Binder variants against the nickel metallochaperone HypA

The target was the hydrogenase maturation nickel metallochaperone HypA from Thermoplasmata.

Target sequence: MYRIPKEEEIRGVLYKVLRRHGSFSSLSKLRHAILEELKKINEEYTVSIKRTRIIAARAGFVKVDVKKKHGKKKFEKCPVCGGKLREIKNLSLLGKEVVVGYKCELCKYKGKIYEVPVRYSFHLTK

Starting minibinder sequence: GPLDVFEEEGLTDNEIIDKIQKQLDKQKSKKSMIKLVEIMLKYPNLSDDIRLWLREVLDFLRQ

Predicted structure:
């Protein structure tokens, strides 16, 4: 059986684990630490990788660093916080507009069209 | 109806989630839970917190 915690519960645990550990070098390690603390509250609690990332990225006390690799992937939403992306365009030598990258409207994420996030690290900001 | 919770005045997002969980707990099958969450996700004015929570519920039910 499972239960899905409310966002405020995840944020509380997120703050607790960041205070204790200082930082997390991967999303997998962050989720694991959060899940261990959540299960102390309710053994049936679970949380996904995606929801963990989005809540952490939108929390006011977390700085998210993103390591990228070469790759081409079209994102419908920000790969960090799930917010809206806007295209960054430039002019080609033929005078046509071409998309060269994406910038998130909600967080500080900015990436070229040949960059794909591959690792997230999470740090307490203050 | 199942969408009435979204039209009640004065409820916080947390109170709405509590009421949704109670509706889910009354369902007799995984299929009926999935159908209920799918109906709720079609509601046009969901807050991001409720939408993300419902999406997570749906994803776990579908595994």
């Amino acid at each position: 059986m499972y239960r899905i915690p409310k966002e405020e519960e995840i944020r509380g645990v997120l703050y607790k684990v960041l205070r204790r550990h200082g930082s997390f070098s991967s999303l997998s390690k962050l989720r694991h630490a959060i899940l261990e603390e959540l299960k102390k509250i309710n053994e049936e609690y679970t949380v996904s990788i995606k929801r963990t990332r989005i809540i952490a990225a939108r929390a006011g006390f977390v700085k998210v660093d993103v390591k990228k690799k070469h790759g081409k992937k079209k994102f419908e939403k920000c790969p960090v916080c799930g917010g809206k992306l806007r295209e960054i365009k430039n002019l080609s030598l033929l005078g046509k507009e071409v998309v060269v990258g994406y910038k998130c409207e909600l967080c500080k994420y900015k990436g070229k069209i040949y960059e794909v996030p591959v690792r997230y690290s999470f740090h307490l900001t203050k | 109806g199942p969408l009435d919770v979204f039209e009640e005045e004065g409820l916080t997002d947390n109170e709405i989630i509590d009421k949704i969980q109670k509706q889910l707990d009354k369902q007799k099958s995984k299929k009926s839970m999935i159908k209920l969450v799918e109906i709720m996700l079609k509601y046009p004015n969901l807050s991001d917190d409720i939408r993300l929570w419902l999406r997570e519920v749906l994803d776990f039910l579908r595994q």

All structures and outcomes here were computed, not measured in an assay.

The first mutant carried E56D in binder helix 4, where Glu56 touched target Ile4 and Val47, hydrogen-bonded to Ser48 and formed a salt bridge with Arg51. It was predicted to bind more tightly than the start and became the reference, the design on which further edits were made. Asp56 gave up Val47 but kept the polar contacts, and binder Val57 reached target Tyr2. The shorter acid probably let the helix sit closer.

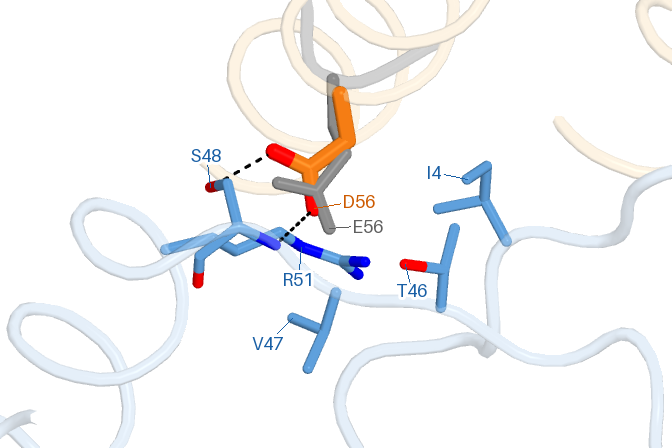
E56D beside target Ile4, Ser48 and Arg51, with the old side chain gray, the new one orange and target residues blue. In every panel, a dashed line is a polar contact in that particular model; the description keeps to bonds found in a majority of the models.

D56P replaced the aspartate that held target Ser48 and Arg51. Introducing it sharply decreased predicted affinity. The binder could not be placed reliably, and proline presumably both removed the polar bonds and disturbed the helix.

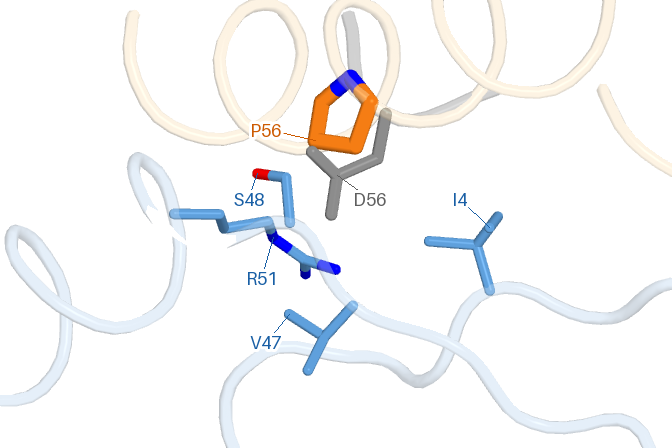
D56P laid onto the reference pose, near target Ile4, Ser48 and Arg51.

F60M changed a helix 4 phenylalanine that lay against target Tyr2. By the prediction, it had little effect on binding, and it was not kept. Met60 touched target Tyr2 and Ile4, while binder Val57 lost Tyr2, suggesting an even trade between bulky hydrophobic residues.

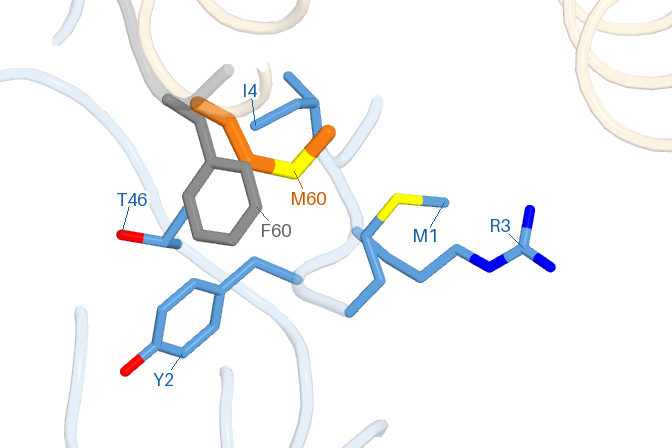
F60M with target Tyr2, Ile4 and Thr46.

The next mutant combined Q21E, S32A and F60V. Binder Gln21 in helix 2 had touched target Arg3, Ser32 in helix 3 had no lasting partner, and Phe60 had met target Tyr2. The modelled hold tightened, and this became the reference. Val60 retained Tyr2, Glu21 only grazed the target, and Ala32 stayed out of contact. Binder Leu24 also reached Tyr2, and the salt bridge to target Arg51 passed from Asp56 to Asp49. This comparison alone could not credit any one edit.

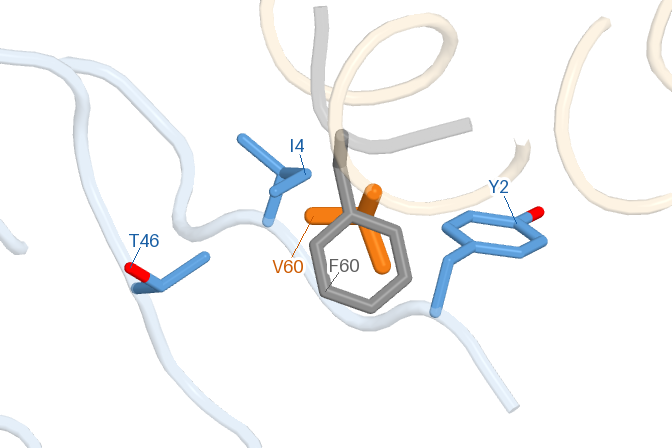
F60V with target Tyr2, Ile4 and Thr46.

N14D, W53F and L61I also came together. Binder Asn14 in helix 2 had touched target Lys6 and hydrogen-bonded to Glu8. In helix 4, Trp53 had bonded to the target's Ile4 backbone and leaned on Ile4 and Arg51, while Leu61 had met target Tyr2. The combination badly hurt predicted binding. No dependable pose emerged. Phenylalanine cannot donate tryptophan's hydrogen bond, and Asp14 might repel Glu8, but the effects were not separated.

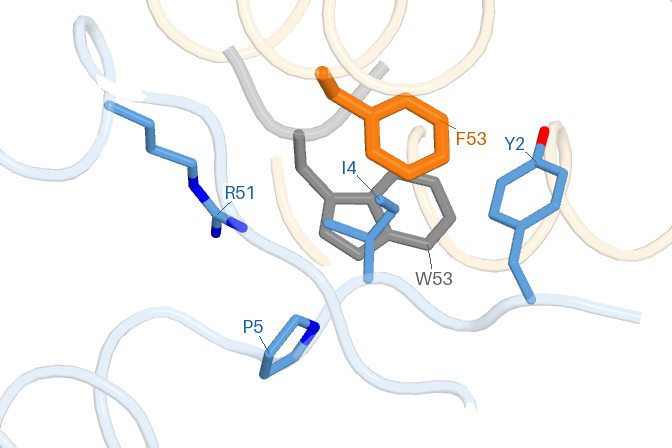
W53F with target Tyr2, Ile4, Pro5 and Arg51.

L52D altered a helix 4 leucine nestled against target Lys50, Arg51 and Ile54. The mutant was predicted to bind far more loosely than the reference. Its placement was uncertain. Despite the positive charges nearby, this spot probably needed a nonpolar side chain to cover Ile54.

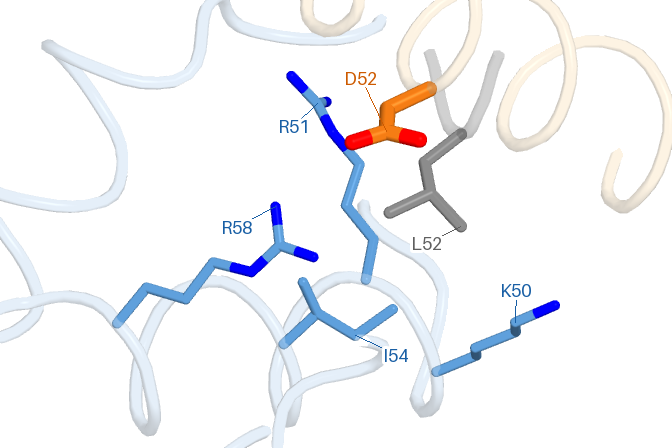
L52D with target Lys50, Arg51, Ile54 and Arg58.

D49K reversed a charge in helix 4, where Asp49 paired with target Arg51 but also sat against the acidic Glu7. The edit increased predicted affinity and was carried forward. Lys49 lay along target Glu7 and formed a salt bridge with Glu8, and binder Asp56 regained its bridge to Arg51. Better charge matching apparently outweighed some packing lost elsewhere.

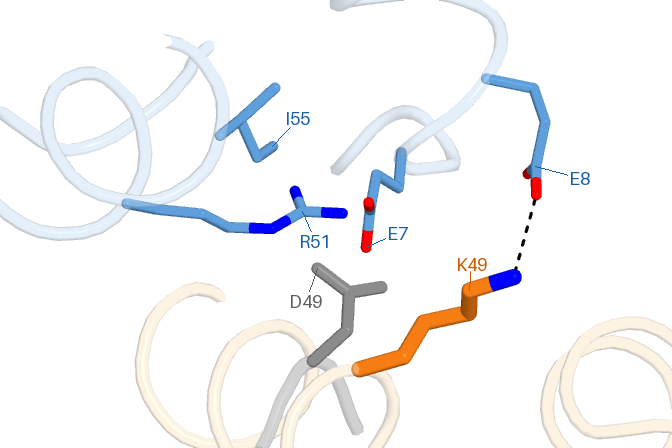
D49K with target Glu7, Glu8 and Arg51.

D56L put leucine where the binder's aspartate bonded to target Ser48 and Arg51. According to the prediction, it greatly diminished binding. No clear binding arrangement was found, plausibly because a hydrocarbon side chain could satisfy neither polar partner.

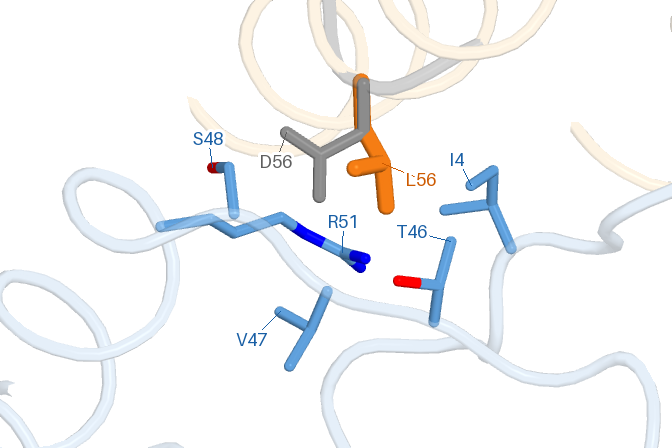
D56L laid onto the reference pose, near target Ile4, Ser48 and Arg51.

V60F restored the starting residue where binder Val60 touched target Tyr2. With it, the computed hold loosened greatly. Phe60 still met Tyr2, and binder Asn14 stopped resting on target Lys6, which hardly explained so large a drop. The reversal did suggest that valine had contributed to the earlier combined gain, perhaps fitting better than the larger phenylalanine or methionine.

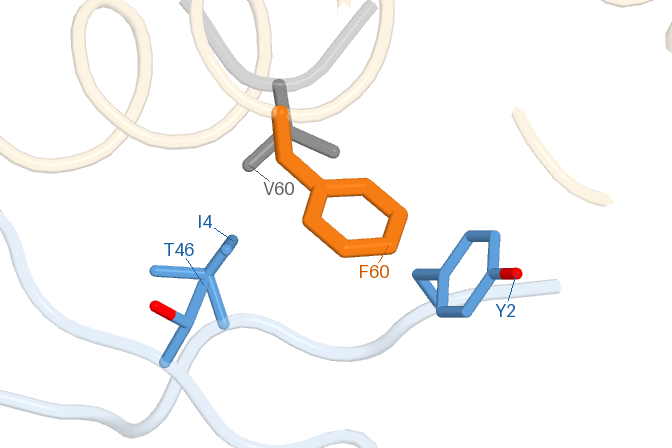
V60F with target Tyr2, Ile4 and Thr46.

E21Q returned glutamine to helix 2, where Glu21 only brushed target Arg3 and Ile4. The edit helped predicted binding and entered the reference. Gln21 hydrogen-bonded to Arg3, and binder Met33 reached target Met1. The amide seemed more useful than an acid that had formed no salt bridge, so the combined mutant had probably gained despite Q21E.

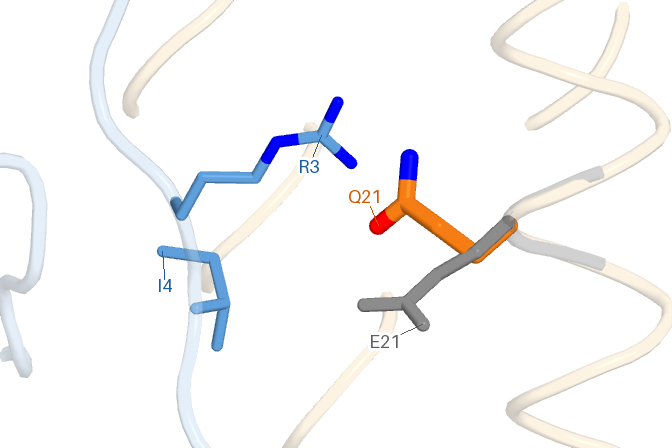
E21Q with target Arg3 and Ile4.

D56I substituted a branched hydrophobic residue for the aspartate that touched target Ile4 and bonded to Ser48 and Arg51. Binding was expected to be much looser than in the reference. No trustworthy complex was obtained, and isoleucine, like leucine, presumably left the serine and arginine without a partner.

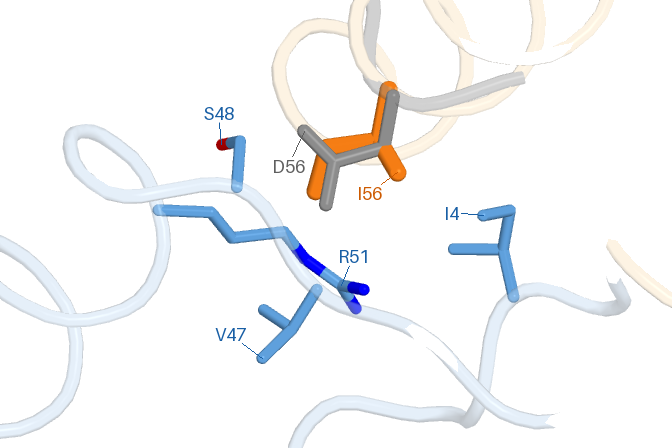
D56I laid onto the reference pose, near target Ile4, Ser48 and Arg51.

L52R replaced the binder leucine that now lay against target Arg51 and Ile54. Introducing it lowered predicted affinity steeply. Arg52 still touched Ile54 but approached target Arg58, and binder Gln21 lost its hydrogen bond. Repulsion may have contributed, although the losses with both charges pointed to a preference for a nonpolar residue.

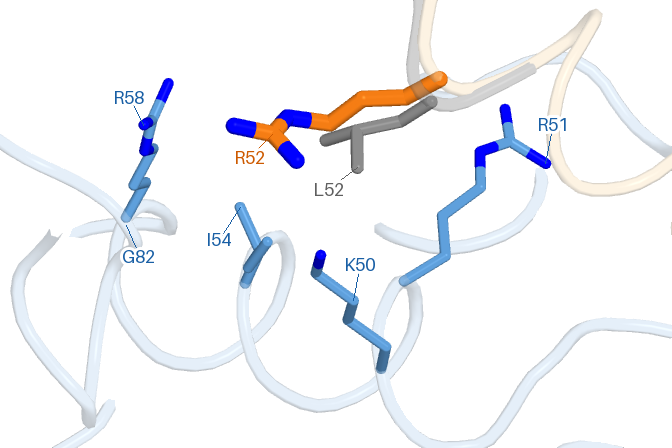
L52R with target Lys50, Arg51, Ile54 and Arg58.

D56E lengthened the acid facing target Ile4, Ser48 and Arg51 by one carbon. In the model, it strongly diminished binding. Glu56 kept the hydrogen bonds and salt bridge and added target Val47, but binder Trp53 no longer leaned on target Arg51. As the first mutant had suggested, length seemed to matter alongside charge, though the contacts explained little of so large a loss.

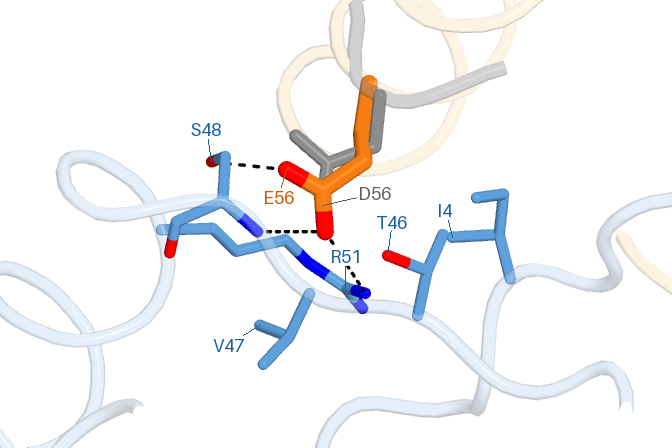
D56E with target Ile4, Val47, Ser48 and Arg51.

D56M placed a flexible, uncharged side chain where the aspartate engaged target Ser48 and Arg51. With it, the predicted hold became far looser. The binder's position was unresolved. Flexibility apparently could not make up for the missing carboxylate.

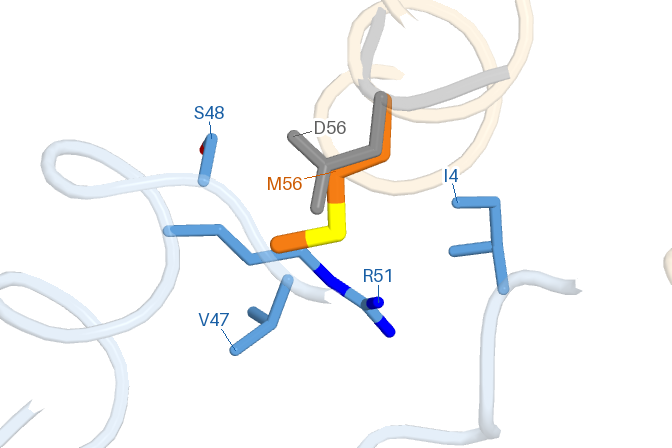
D56M laid onto the reference pose, near target Ile4, Ser48 and Arg51.

L61P changed a leucine near the end of helix 4 that now touched target Met1. It hurt predicted binding, though less than proline at position 56 had. Pro61 only skimmed target Tyr2, and binder Val60 shifted from Tyr2 to target Thr46 and Ser48. Binder Gln21 lost its hydrogen bond, and Met33 left target Met1. Proline probably distorted the end of the helix, unsettling its fit against the target's first residues.

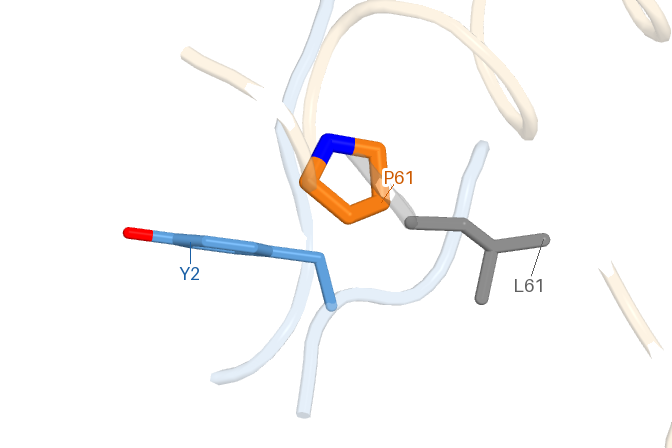
L61P near target Tyr2, with the reference binder laid onto the mutant's pose.

K49Y replaced the binder lysine that lay along target Glu7 and paired with Glu8. The mutant was computed to bind far more loosely than the reference. Tyr49 hydrogen-bonded to Glu8 and the Glu7 backbone, but the salt bridge was gone. Neutral bonds were probably a poor substitute for a positive charge beside two acids.

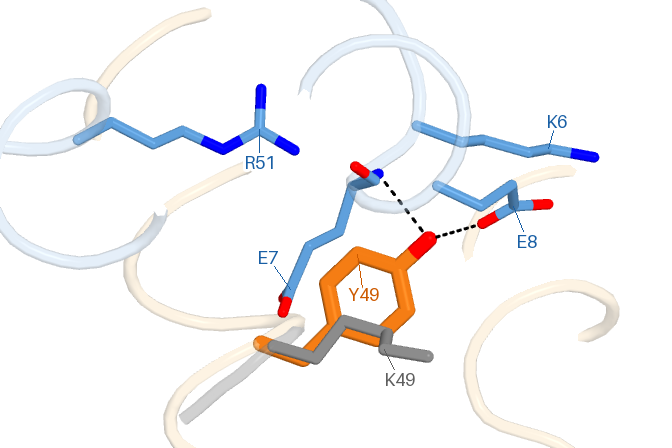
K49Y with target Lys6, Glu7, Glu8 and Arg51.

The best design overall was the reference established by E21Q. It differed from the start by S32A, D49K, E56D and F60V, had a confidently modelled interface, and was predicted to bind far more tightly.

Final sequence: GPLDVFEEEGLTDNEIIDKIQKQLDKQKSKKAMIKLVEIMLKYPNLSDKIRLWLRDVLDVLRQ

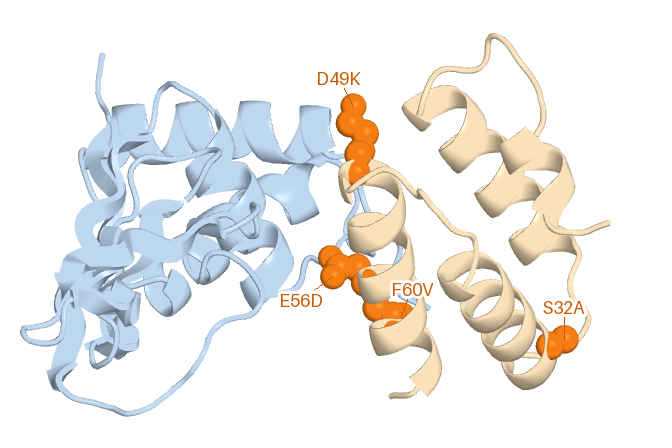
The final complex, with the target pale blue, the binder pale orange and side chains that differ from the start as orange spheres.

The predictions favored an interface carried mainly by binder helix 4. Position 56 did best with aspartate facing target Ser48 and Arg51, position 49 with a positive lysine beside target Glu7 and Glu8, position 52 with nonpolar leucine on target Ile54, and position 60 with compact valine on target Tyr2. In helix 2, they favored Gln21 for its hydrogen bond to target Arg3. Binder Trp53 and Asn14 looked worth keeping, although they were changed only in combination, and the salt bridges from binder Asp18, Asp25 and Asp48 to target Lys6, Arg3 and Arg58 went untested. The predictions disfavored a hydrophobic residue or longer acid at 56, either charge at 52, aspartate or tyrosine at 49, phenylalanine at 60, and proline at 56 or 61.